Side-chain replacements in a minibinder for an Actinomyces helix-turn-helix protein

The site on this target, an HTH cro/C1-type domain-containing protein from Actinomyces, poses a mixed chemical problem. Leucines and prolines offer nonpolar surface, but among them lie charged side chains and backbone groups that lose their water when covered. A binder has to bury the former while satisfying the latter.

Target sequence: MSEGDGAVRSGEFKTWRERLGLTISTMAALLGVSETTVKAWDKGRHRIPVGAAEEVELLRAYTRRCVDAVVDAATQAETPMVLVWHLTEEMPPGPARTLGATWWRAVAAAAQERVSGIAIGYAAELDEVTGSRDRTLSEAIGPSVLPPPK

Starting minibinder, 91 residues: MSDKEEALRRAREYFRRSAGRRPVILKVRARSLRLRLEILEAVYRWAKEKGVYVLAPPLGREVFLFFPPEAKDEVVRLVEEVIEEFERRRR

Predicted starting complex, target first:
């Protein structure tokens, strides 16, 4: 399915960036453009190029697959918990860290909308449920469940 | 002073504190976001399997891979393989 010329309106771009939990800085880095460019797209001052719009669709599609993976893991768990972090620097190394902590929290929230029994928490909060940090790290759903970006 | 230079400095320091040693940095130019994501996935999967600490901050149209010096040949080979396969699929 092709979006064609001008397929992504500035309002859609901003809406999708925010829904994905991608900061202006992270989106700029991922698309290989300046933060000033992303700000201009957000504000409607410049048309989003077709190539950038296609890359946004790639990110949206990948994020949907990531949400599906979290949902799948959650439906198999007796006590579904998703571990999230305050800062990207706190995340374990991996592709999800590249997308960032706010992106991962957005994935968790989207999964929770589909499986309302999911608990989302920081490690200390989930430790209260599991009884220990080791159990939290082994039992909570983290980015290790995510599919490859293809 | 650039955002990229600062991000690289922070990533180098984080690697040193986390891995306890200085990294080697490989810069890979890959204009395609899909290719950059495939490189990231492949390298992190490899790193997990090998028990090697790797870090890859998001830095525009390049992939910067931080890893221990002894992993260099394998990381280079892996990245080349990913790029070759990506190019093959595009034909």
């Amino acid at each position: 399915m092709s979006e064609g010329d001008g397929a992504v309106r500035s309002g859609e771009f901003k809406t999708w960036r925010e829904r994905l939990g991608l900061t202006i800085s992270t989106m700029a880095a991922l698309l290989g453009v300046s933060e000033t460019t992303v700000k201009a797209w957000d504000k409607g001052r410049h048309r989003i190029p077709v190539g950038a719009a296609e890359e946004v669709e790639l990110l949206r599609a990948y994020t949907r697959r990531c949400v599906d993976a979290v949902v799948d893991a959650a439906t198999q768990a007796e006590t579904p918990m998703v571990l999230v972090w305050h800062l990207t620097e706190e995340m374990p190394p991996g592709p999800a860290r590249t997308l960032g902590a706010t992106w991962w929290r957005a994935v968790a929230a989207a999964a929770q909308e589909r499986v309302s029994g999911i608990a989302i928490g920081y490690a200390a909060e989930l430790d209260e449920v599991t009884g220990s940090r080791d159990r939290t790290l082994s039992e909570a759903i983290g980015p290790s469940v995510l599919p490859p970006p293809k | 002073m650039s955002d990229k230079e600062e991000a690289l400095r922070r990533a180098r320091e984080y690697f040193r504190r986390s891995a306890g040693r200085r990294p080697v940095i490989l810069k890979v130019r890959a204009r395609s976001l899909r290719l950059r994501l495939e490189i990231l996935e492949a390298v992190y999967r490899w790193a997990k399997e090998k028990g090697v600490y790797v870090l890859a901050p998001p830095l525009g149209r390049e992939v910067f891979l931080f890893f221990p010096p002894e992993a260099k040949d394998e990381v280079v080979r892996l990245v080349e393989e990913v790029i070759e396969e990506f190019e093959r699929r595009r034909r």

Every structure and binding effect described here was predicted by computation, and none was measured. Each design was made from, and compared with, the best one so far, called the parent. Replacements always refer to the binder.

1. The first design carried L33Q/R45K, both in helix 2. Leu33 had packed against target Leu30, Glu55 and Leu59, with a backbone hydrogen bond to Glu55, while Arg45 only grazed target Pro148. The pair was predicted to diminish binding greatly, and no reliable pose emerged. Polar glutamine may suit the leucine patch poorly, although its effect was not isolated.

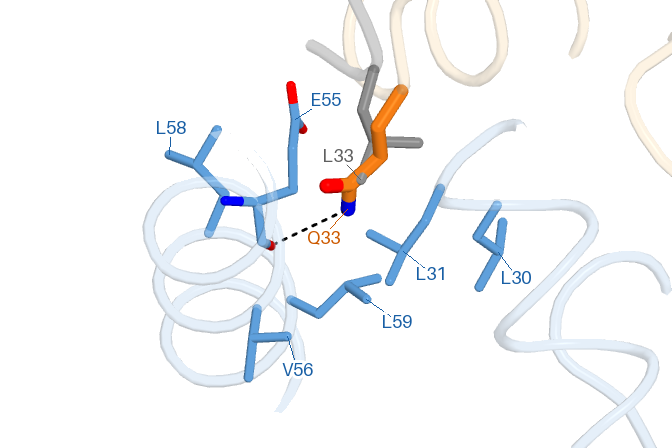
L33Q beside target Leu30, Glu55 and Leu59, with the old side chain gray, the new one orange and target residues blue. In every panel, a dashed line is a polar contact in that particular model; only those that persist from model to model count as bonds in the text.

2. Y14F/L33F altered the same leucine along with Tyr14 of helix 1, which lay against target Glu89 and Arg97 and hydrogen-bonded to the Glu89 backbone. Predicted binding fell sharply, again without a dependable pose. Phenylalanine is nonpolar but may be the wrong shape for position 33; the missing hydroxyl at 14 could also have contributed.

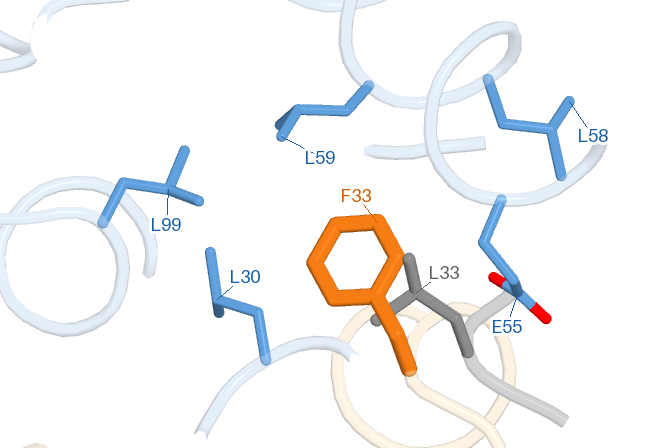
L33F with target Leu30, Glu55 and Leu59.

3. L33P changed only the leucine facing target Leu30, Glu55 and Leu59. It was predicted to diminish binding severely, leaving the placement uncertain. Proline lacks both leucine's reach and a backbone NH, and probably disturbed the helix as well as the contact.

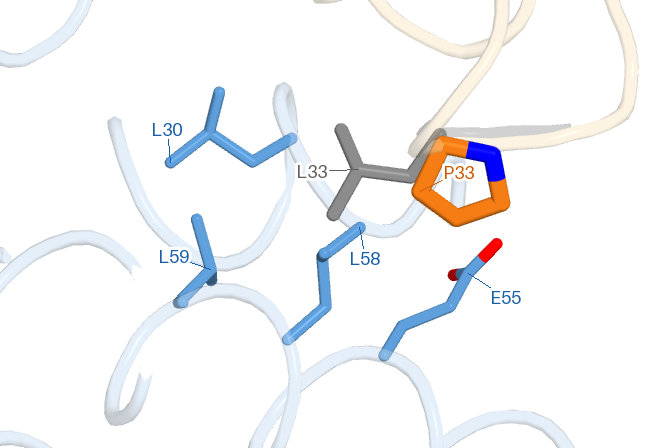
L33P laid onto the parent's pose, near target Leu30, Glu55 and Leu59.

4. Y14A removed the ring that met target Glu89 and Arg97, together with its hydrogen bond. This was predicted to boost binding, and the design became the parent. Ala14 scarcely reached Arg97, so new contacts did not explain the gain. A bulky ring may have been awkward beside these charged residues.

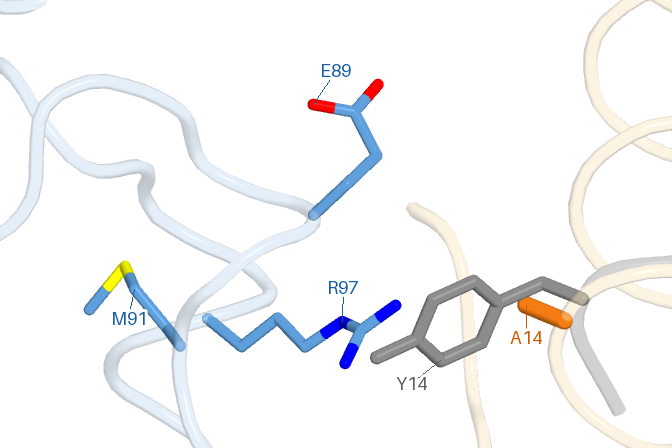
Y14A near target Glu89, Met91 and Arg97.

5. R34W replaced a helix 2 arginine that rested on target Leu58. The model predicted diminished binding, and the parent stood. Trp34 touched target Leu58, Tyr62, Pro149 and Lys150 and hydrogen-bonded to the Pro149 backbone. However, binder Leu55 lost target Pro93 and Arg97, and binder Arg89 approached the like-charged Lys150. These costs may have outweighed the broader local contact.

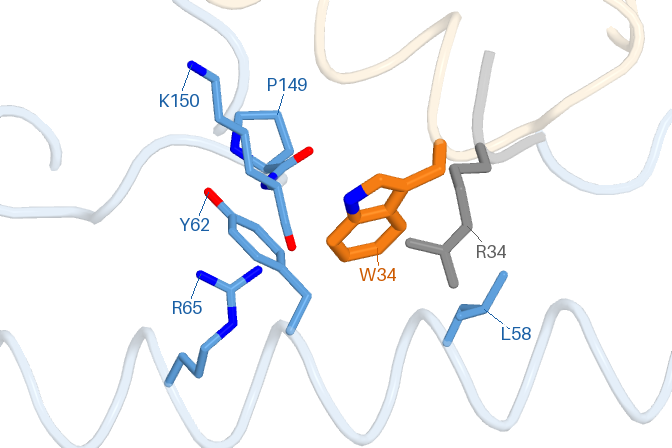
R34W among target Leu58, Tyr62, Pro149 and Lys150.

6. A14F/R61G changed the alanine near target Arg97 and a loop arginine that packed on target Gly32 and hydrogen-bonded to its backbone. Together they were predicted to diminish binding. Phe14 again covered Glu89 and Arg97, whereas Gly61 made only faint contact, and binder Gly60 lost its backbone hydrogen bond to target Ala29. Either the restored ring or a looser loop could have been responsible.

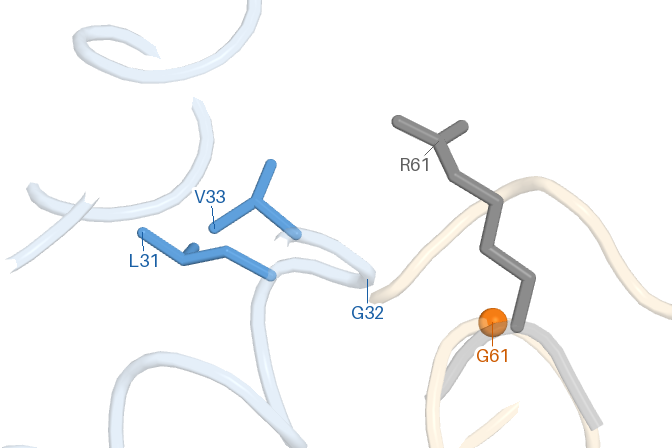
R61G beside target Leu31, Gly32 and Val33.

7. In Y44L/G60W, the outgoing helix 2 tyrosine had covered target Pro93, Gly94 and Pro95, and the loop glycine had bonded to Ala29, backbone to backbone. A large loss of binding was predicted, with no trustworthy pose. Aromatic rings stack well on proline, and glycine permits close backbone approach, so either replacement may have removed something important.

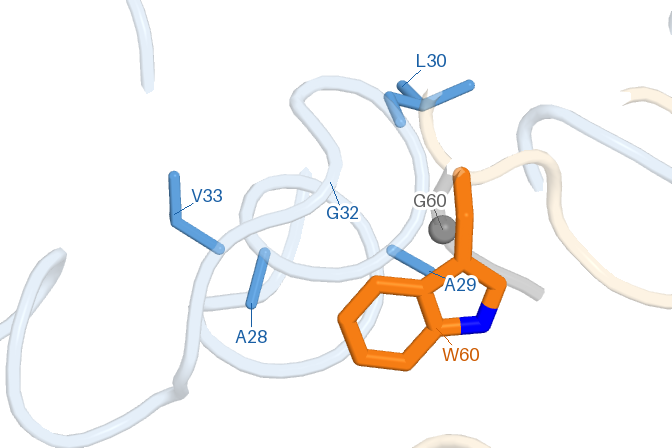
G60W near target Ala29, Leu30 and Gly32.

8. D3G/R61T removed a helix 1 aspartate near the like-charged target Glu35, and the arginine on target Gly32. Predicted binding was essentially unchanged, so the parent was kept. Gly3 made no lasting contact and Thr61 merely brushed Gly32. Neither original residue appeared essential, unless opposing effects cancelled.

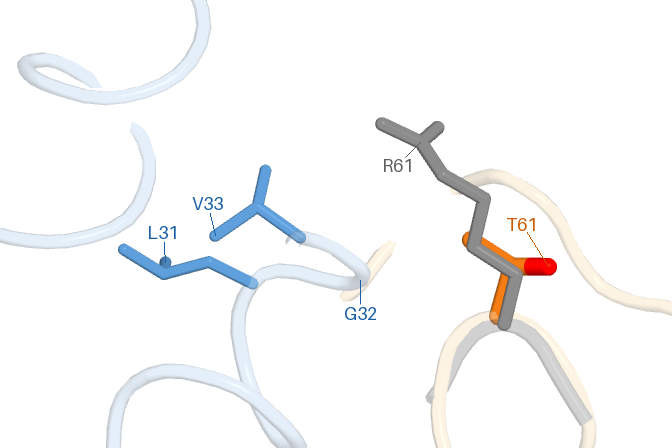
R61T beside target Leu31, Gly32 and Val33.

9. L55H replaced a binder loop leucine that lay on target Pro93 and Arg97. Binding was predicted to diminish. His55 kept only marginal contact with Arg97, and the bond from binder Gly60 to target Ala29 disappeared. The polar ring probably matched the proline and the arginine's aliphatic stem less well than leucine.

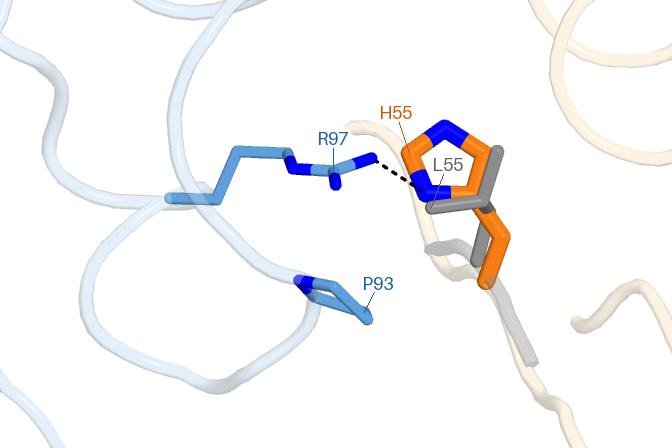
L55H with target Pro93 and Arg97.

10. L33Y returned to the leucine against target Leu30, Glu55 and Leu59. It too was predicted to diminish binding, though less drastically than the earlier designs altering this position. Tyr33 retained those partners and hydrogen-bonded to the Glu55 and Leu59 backbones, but the pose shifted. Binder Arg34 gained a salt bridge to target Glu55, while binder Leu40 and Tyr53 left target Thr98 and Pro93, respectively. The ring apparently fitted only at the expense of packing elsewhere.

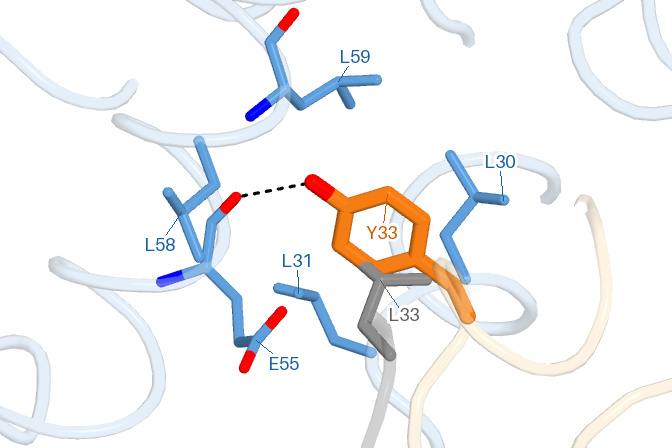
L33Y against target Leu30, Glu55 and Leu59.

11. P58I exchanged a loop proline resting on target Thr98. The prediction was a boost in binding, and this design became the parent. Ile58 reached target Leu30 as well as Thr98, and binder Leu40 gained target Pro95, although Arg61 left target Gly32. The branched side chain plausibly filled nonpolar space between the two target helices.

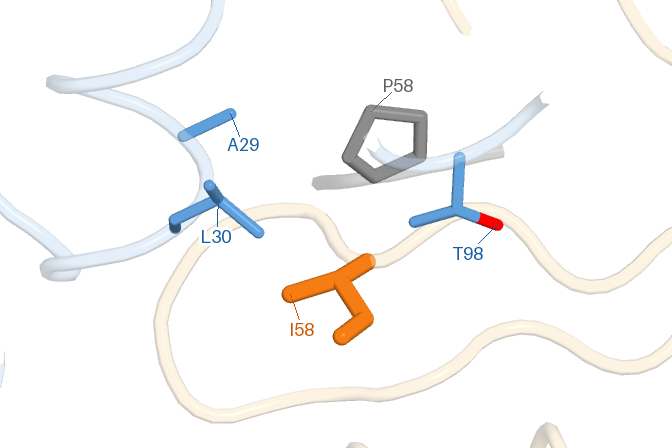
P58I with target Ala29, Leu30 and Thr98.

12. Y53F removed the hydroxyl from a loop tyrosine packed against target Pro93. No appreciable change in binding was predicted, and the parent remained. Phe53 held the same contact, suggesting that the ring alone sufficed.

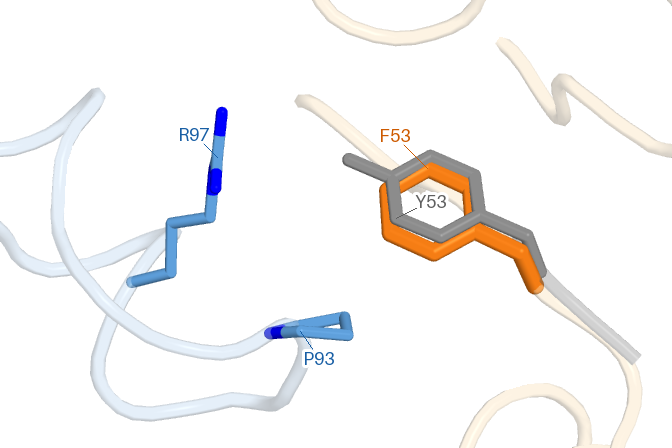
Y53F near target Pro93 and Arg97.

13. K48G/V75I altered residues in helices 2 and 3 that had no persistent contact with the target. Predicted binding stayed about level, and the pair was not adopted. The new residues also lay outside the interface, which probably accounted for the indifference, although binder Leu33 lost contact with target Leu30.

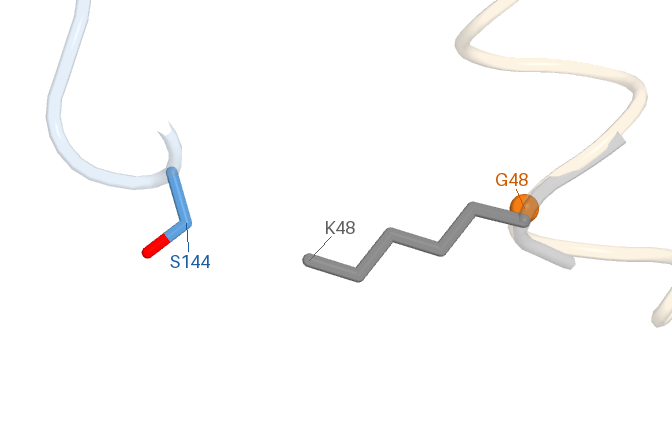
K48G with target Ser144.

14. L40S/L59N replaced a helix 2 leucine on target Pro95 and Thr98 and a loop leucine that grazed target Ala29. The pair was predicted to boost binding and was carried forward. Ser40 hydrogen-bonded to Thr98, while binder Ala56 gave up its backbone bond to that residue, and Asn59 remained peripheral. Binder Arg34 and Glu38 gained contacts with target Pro149. A small hydroxyl may suit the threonine, and asparagine an exposed loop, but neither was tested alone.

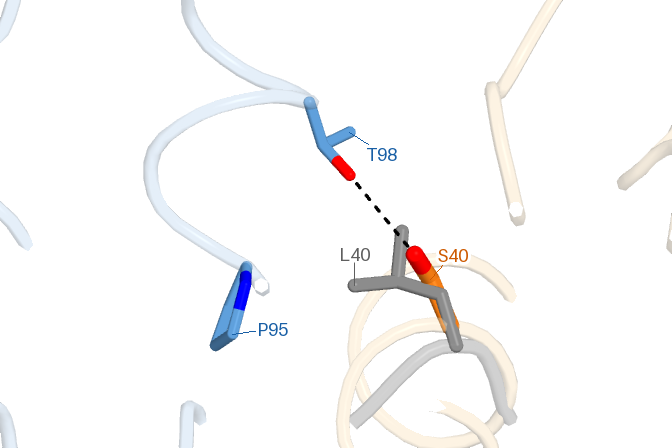
L40S beside target Pro95 and Thr98.

15. A56L enlarged a loop alanine that now only skimmed target Thr98. Binding was predicted to diminish greatly, and the parent was retained. Leu56 restored the backbone bond to Thr98, but binder Ser40 lost its own, and Arg34 moved its hydrogen bond from target Pro149 to Lys150. These exchanges did not explain so large a loss; crowding within the binder was one possibility.

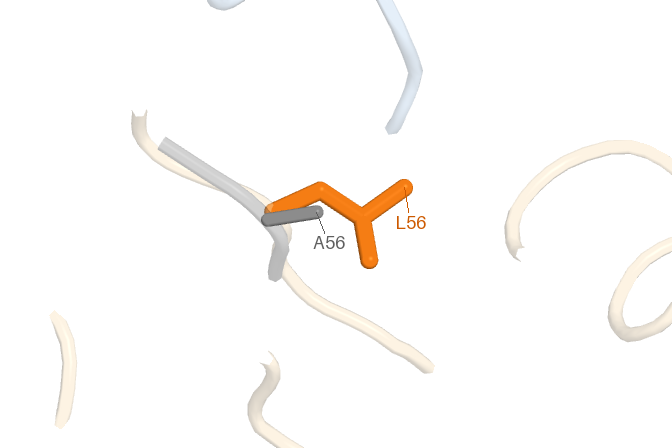
A56L, with no target residue close enough to be drawn.

The best design overall was design 14, which carried Y14A/L40S/P58I/L59N. It was predicted to bind far better than the starting minibinder, with a confidently modelled interface.

Its sequence: MSDKEEALRRAREAFRRSAGRRPVILKVRARSLRLRLEISEAVYRWAKEKGVYVLAPINGREVFLFFPPEAKDEVVRLVEEVIEEFERRRR

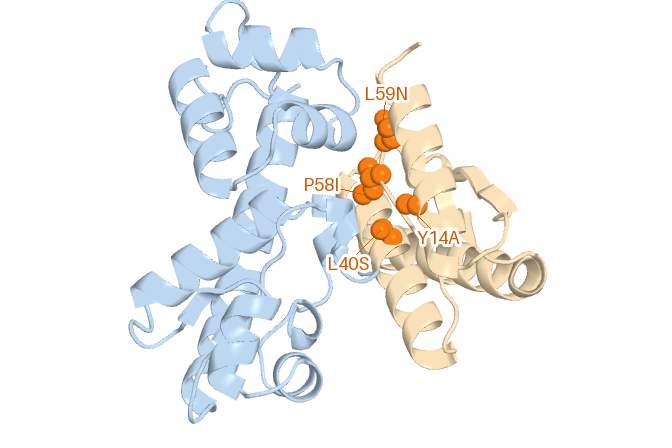
The final complex, with the target pale blue, the binder pale orange and side chains differing from the start as orange spheres.

The predictions favored a binder that met this target's nonpolar patches with closely fitting side chains: Leu33 against target Leu30, Glu55 and Leu59, Ile58 against Leu30 and Thr98, and Leu55 against Arg97. Rings covered the target's Pro93 region, with tyrosine at 44 and either tyrosine or phenylalanine at 53. Small residues were preferred at 14 and 56, and serine at 40 with asparagine at 59. Gly60 bonded to target Ala29, while binder Arg10 and Arg36, never varied, engaged target Glu89 and the Leu30 backbone. The predictions argued against replacing Leu33, against tryptophan at 34, histidine at 55 or leucine at 56, and against combining leucine at 44 with tryptophan at 60. Added bulk or hydrogen bonds were not favored where they displaced contacts elsewhere.